A leucine on one helix of the target lay in the middle of the site, with the CDR2 and CDR3 loops of a nanobody both resting against it. The target was the cytotoxic translational repressor of a toxin-antitoxin stability system.

Target sequence: MNEFQKEGECVYLVLMTKTADRELNKLPSDIRHKIESSILGLKTWQGNIIKLSGTKNEYRLREGKYRVLFILENGTLYIAGIDDRKDVYRKRG

Starting nanobody: QVQLQESGGGLVQAGGSLRLSCAVSGIPVTRLLVYWYRQAPGKQRELVAIILPDGSTRYADSAKGRFTISRDNTKNTVYLQMDNLKPEDTAVYYCNASTLYAEYWGQGTQVTVSS

Folding the sequences together gives this model.
Amino acid sequence: MNEFQKEGECVYLVLMTKTADRELNKLPSDIRHKIESSILGLKTWQGNIIKLSGTKNEYRLREGKYRVLFILENGTLYIAGIDDRKDVYRKRG
Amino acid sequence: QVQLQESGGGLVQAGGSLRLSCAVSGIPVTRLLVYWYRQAPGKQRELVAIILPDGSTRYADSAKGRFTISRDNTKNTVYLQMDNLKPEDTAVYYCNASTLYAEYWGQGTQVTVSS
């Protein structure tokens, strides 16, 4: 439960999905640890966070060339996946 | 095996200072999100300060300007420097640490501030 109403004093619960955990474990250890640290920062809403247009509660966290997709529901952040920039090329947009 | 051990509590006069320590074993402290909480008798546990893996910090309003959270990576220890202490700071102080997969608590250290 979050008793704070001010930015930076809010602490979120962060849960890794099996898909995100699997994708993270495929990465070299130095990169994996950097992304893990960035994901932990989401507990205090820290990082390069972008809300996805056209969604109610979907966001991306950028760490270098990687993007962490997460969903905010009821004070919990669900880490849905970890992508690199090759998905941007596929979209041609 | 990750373990947290708090120390540095005690009795101090109002206006005085204390430094609490949270010694971490089993994992580098730079892999952890570390919190200090406190709980006064009859009150809810409240968040005091946070240090993130990258070293950035956050503070509750009650702690801003008086308390400083910091970390010594060679000693694998997180500190809470508490200055200009007031009787309302009297509480048991706990360190709490998180990875993506687990959360750990220390046993707590008592801080008592007399007028």

All structures and binding changes here were computed, not observed. Each variant was made from, and compared with, the parent, meaning the best design up to that point.

The p.Arg31Ser variant was predicted to perform far worse than the parent. In CDR1, Arg31 had lain against target His33 and hydrogen-bonded to it. With serine, probably too short to do both, the binder could not be placed reliably.

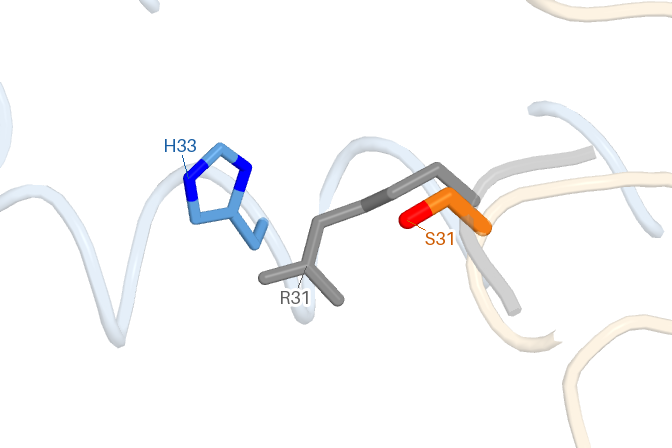
The p.Arg31Ser change beside target His33, with the old side chain gray, the new one orange and target residues blue. These views use one predicted model apiece and draw its polar contacts as dashes; the discussion ignores those that don't recur across predictions.

With p.Asp54Thr, modelled binding appeared diminished. Asp54 in CDR2 had only grazed target Gln46, so its contacts did not explain why threonine left the binding mode uncertain.

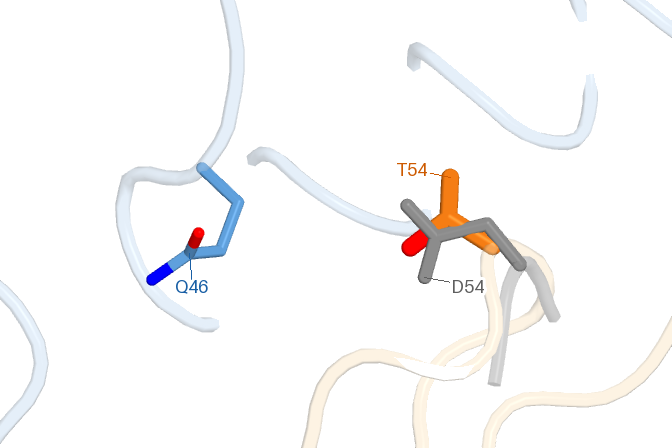
The p.Asp54Thr change beside target Gln46.

In the prediction, p.Thr99Arg made binding much weaker. Thr99 in CDR3 had just brushed target Leu40, and the variant gave no dependable complex. A long, charged side chain may have fitted poorly beside that leucine.

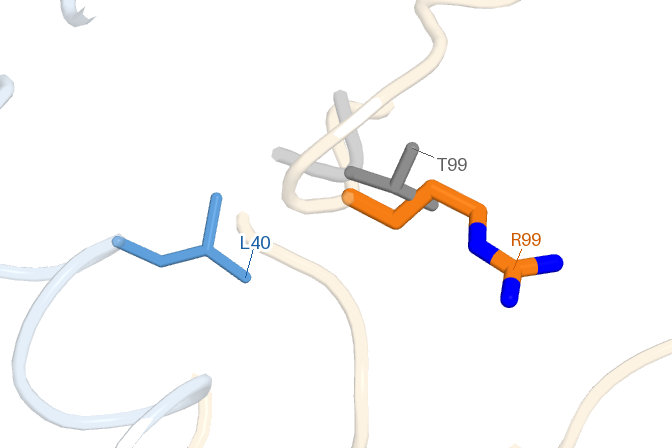
The p.Thr99Arg change near target Leu40.

In silico, p.Asp54Gln + p.Arg58Asn left affinity about the same, and the parent stayed. In CDR2, Gln54 skimmed target Ser37 and Ser38 instead of Gln46. Asn58 gained a hydrogen bond to target Gln46 while binder Ser56 lost its own, perhaps an even trade.

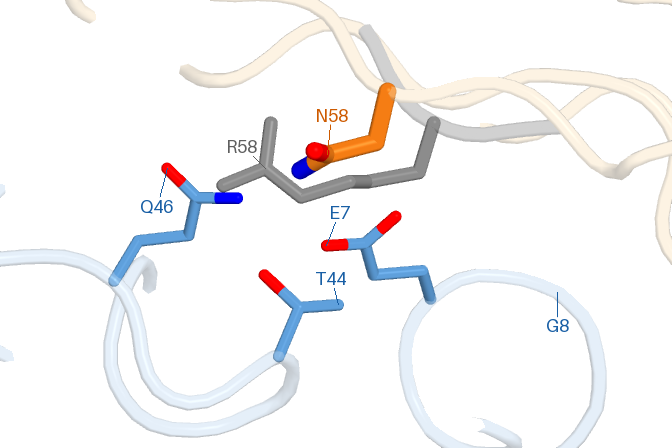
The p.Arg58Asn change with target Glu7, Gly8, Thr44 and Gln46.

The p.Leu100Val change rendered the binder more potent in the model and was kept. This CDR3 residue nestled among target Met16, Glu36, Ile39 and Leu40 both before and after. With the partners unchanged, the smaller, more rigid valine may simply have fitted this largely hydrophobic patch more easily.

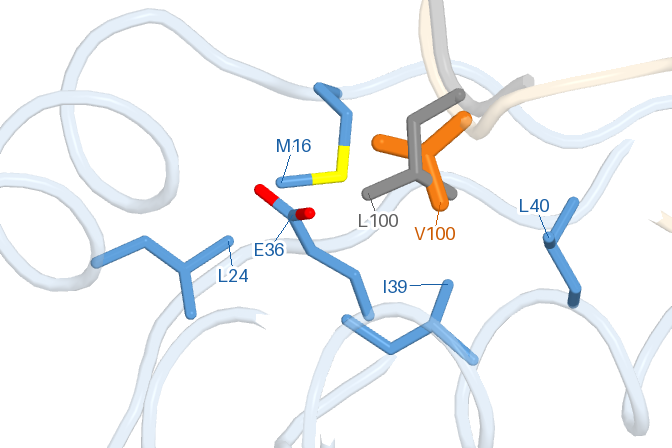
The p.Leu100Val change among target Met16, Leu24, Glu36, Ile39 and Leu40.

Against the target, p.Pro53Phe + p.Thr99Glu was computed to do far worse than the parent. Pro53 in CDR2 had rested on target Ser37 and Leu40, and no convincing arrangement remained. Either a bulky ring there or a CDR3 charge near Leu40 could have been responsible.

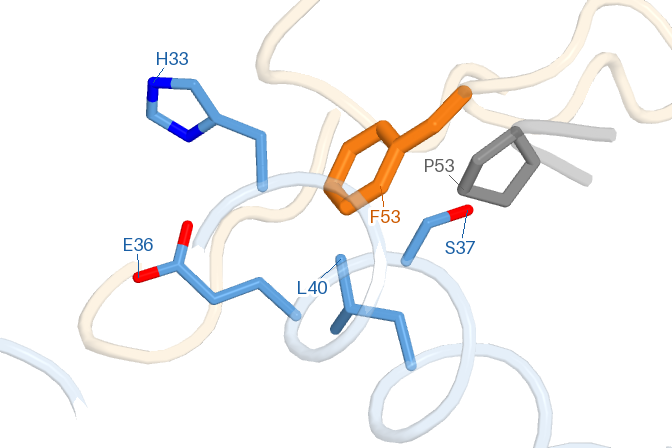
The p.Pro53Phe change with target His33, Glu36, Ser37 and Leu40.

In the presence of p.Ser98Asp, predicted binding appeared enhanced, and the change was carried forward. Ser98 in CDR3 had scarcely reached target Leu40 and Lys43. Aspartate formed a salt bridge with that lysine, the likely source of the gain.

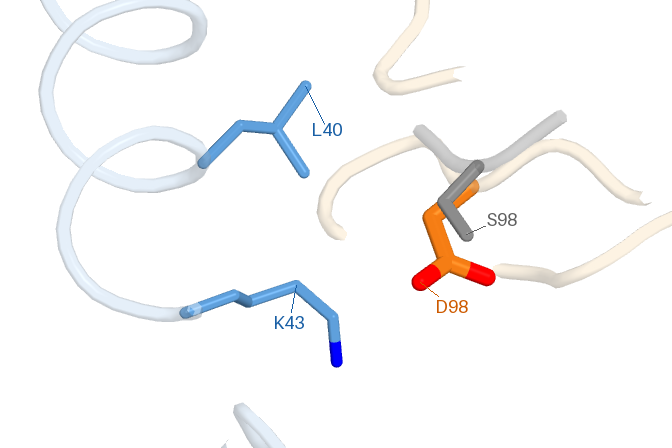
The p.Ser98Asp change beside target Leu40 and Lys43.

As modelled, p.Tyr35Asn + p.Tyr101Arg made binding weaker. In CDR3, Tyr101 had leaned on target Met16 and Asp21, hydrogen-bonding to the latter. Arginine instead made salt bridges with target Asp21 and Glu36 and a hydrogen bond to Asn25. However, Asn35 in CDR1 gave up tyrosine's contact with target Val11, and binder Leu52 came off target Gln46, losses that may have outweighed the new bonds.

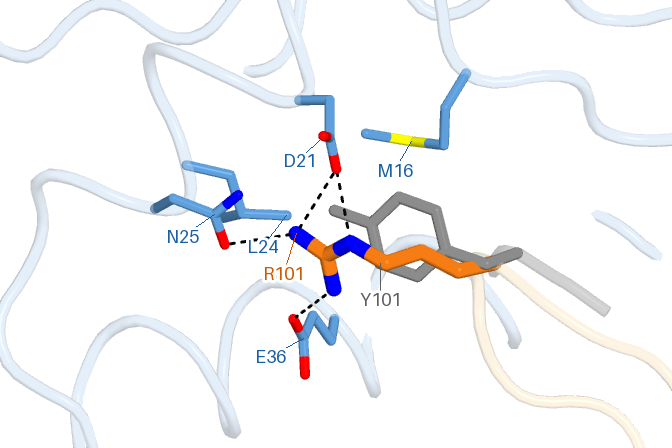
The p.Tyr101Arg change with target Met16, Asp21, Asn25 and Glu36.

In silico, p.Leu33Ile lowered affinity. Leu33 in CDR1 had spanned target Leu40 and Lys43, whereas isoleucine held only Lys43. Branching nearer the backbone apparently cost a useful hydrophobic contact.

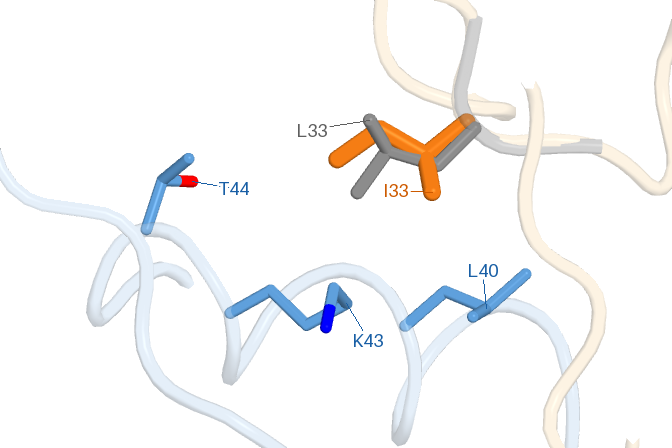
The p.Leu33Ile change near target Leu40, Lys43 and Thr44.

The pair p.Tyr35Phe + p.Thr99Arg sharply reduced predicted potency. The binder had no reliable placement, although phenylalanine retained the ring that had met target Val11. Arg99, already damaging alone, was the likelier cause.

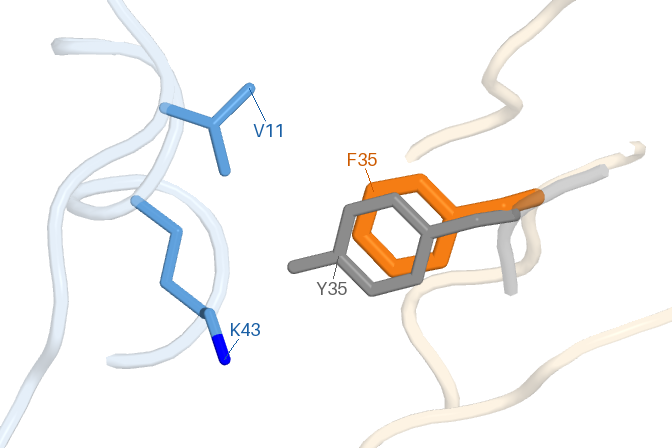
The p.Tyr35Phe change near target Val11 and Lys43.

The p.Arg31Asp + p.Arg58Asn variant performed far worse than the parent in the model. Asp31 lost arginine's grip on target His33. Arg58, which by then had a salt bridge to target Glu9 and a hydrogen bond to Gln46, gave way to an asparagine resting on Thr44. The binder shifted, parting its Leu47 from target Phe4 and breaking its Asp54 bond to target Gln46. Since Asn58 had been tolerated in an earlier pair, position 31 seemed the main suspect.

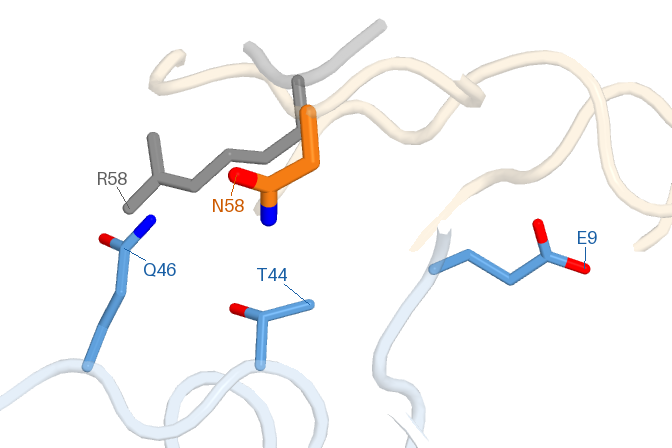
The p.Arg58Asn change with target Glu9, Thr44 and Gln46.

With p.Leu52His + p.Arg58Lys, computed binding appeared enhanced, and both CDR2 changes entered the parent. His52 kept leucine's contact with target Gln46 and added packing and a hydrogen bond to Thr44. Lys58 also settled on Thr44, giving up arginine's bonds to target Glu9 and Gln46. A polar ring plausibly suited this polar surface, but neither change was tested alone.

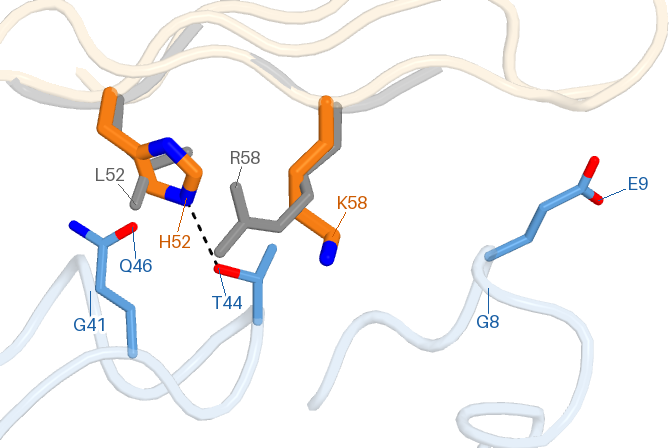
The p.Leu52His + p.Arg58Lys changes with target Glu9, Gly41, Thr44 and Gln46.

In the prediction, p.Pro53Val made binding weaker. Valine kept proline's contact with target Ser37 but not with Leu40, suggesting that the compact ring matched the helix surface better.

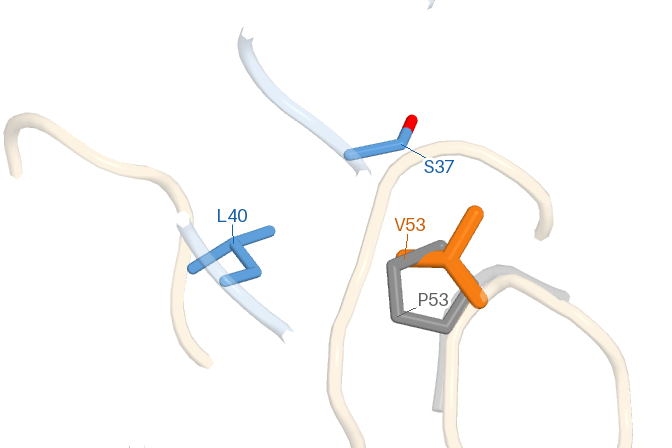
The p.Pro53Val change beside target Ser37 and Leu40.

In silico, p.Asp98Glu hardly altered affinity, and aspartate stayed. Both acids lay against target Lys43 and formed the salt bridge, so charge seemed to matter more than length.

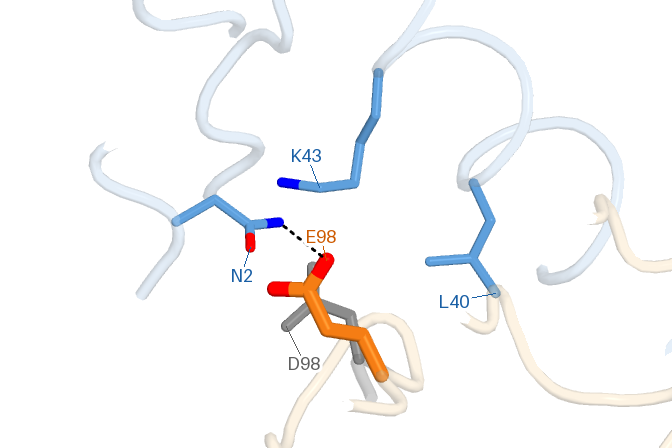
The p.Asp98Glu change with target Asn2, Leu40 and Lys43.

The pair p.His52Ser + p.Tyr59Gln rendered the modelled binder far less potent. Serine hardly reached target Thr44 and Gln46, and binder Asp54 lost its hydrogen bond to Gln46. Position 59 in CDR2 had no lasting target contact either way, which pointed to the missing histidine, though an indirect effect remained possible.

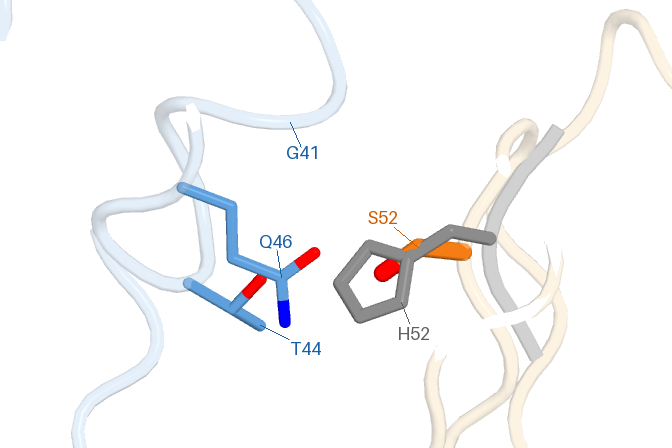
The p.His52Ser change near target Gly41, Thr44 and Gln46.

The p.Leu32Arg + p.Asp54Ser variant was predicted to fare far worse than the parent. No trustworthy complex emerged. Leu32 in CDR1 had lightly touched target Leu40, so a charge there may have been unwelcome, and serine may also have forfeited Asp54's hydrogen bond to target Gln46.

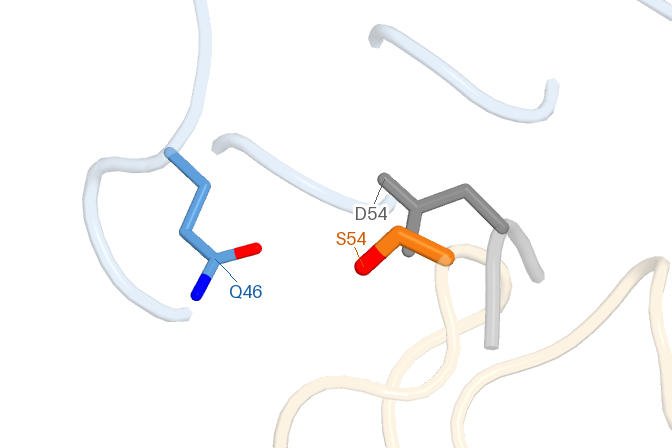
The p.Asp54Ser change beside target Gln46.

With p.Pro53Gly + p.Thr99Asn, computed binding appeared greatly diminished. Glycine lost proline's contacts with target Ser37 and Leu40, and binder His52 no longer pressed against target Thr44. Asn99 grazed Leu40 as threonine had, so a looser CDR2 was the more plausible explanation.

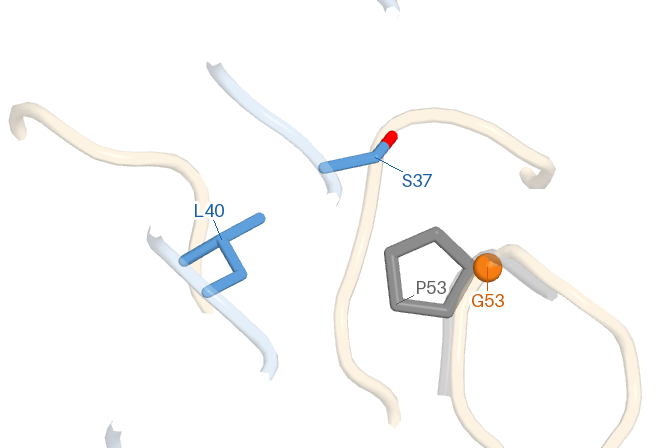
The p.Pro53Gly change beside target Ser37 and Leu40.

As modelled, p.Tyr35Lys + p.Tyr101Arg made binding stronger, and both changes were kept. Arg101 again replaced tyrosine's contacts with salt bridges to target Asp21 and Glu36, while Lys35 left target Val11 without finding a steady partner. The bridges probably helped, but they had also formed in the weaker Asn35 variant. Lysine or the parent's altered CDR2 might have made the difference; the contacts did not settle it.

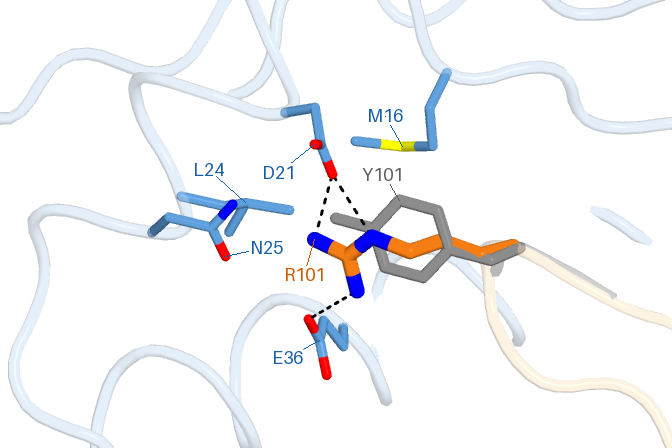
The p.Tyr101Arg change among target Met16, Asp21, Leu24, Asn25 and Glu36.

That variant was the best overall and was predicted to bind far better than the start. It carried p.Tyr35Lys + p.Leu52His + p.Arg58Lys + p.Ser98Asp + p.Leu100Val + p.Tyr101Arg.

Final nanobody: QVQLQESGGGLVQAGGSLRLSCAVSGIPVTRLLVKWYRQAPGKQRELVAIIHPDGSTKYADSAKGRFTISRDNTKNTVYLQMDNLKPEDTAVYYCNADTVRAEYWGQGTQVTVSS

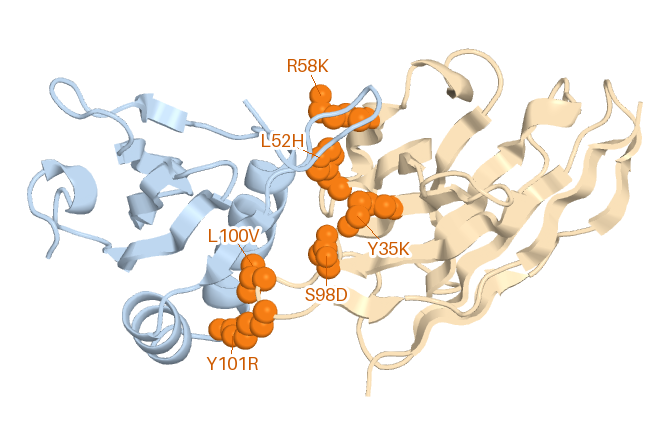
The final complex, with the target pale blue, the binder pale orange and side chains that differ from the start as orange spheres.

The predictions favored a closely fitted hydrophobic centre, with binder Leu33, Pro53 and Val100 gathered around target Leu40. Around it they favored complementary charges: an acid at binder position 98 for target Lys43 and, when paired with Lys35, Arg101 for target Asp21 and Glu36. They also preferred binder Arg31 against target His33, and a polar CDR2 of His52, Asp54, Ser56 and Lys58 over target Thr44 and Gln46. They argued against short side chains at binder positions 31 and 52, replacing Pro53, isoleucine at 33 and arginine at 99. Glutamate at 99 and arginine at 32 were also suspect, though seen only in pairs.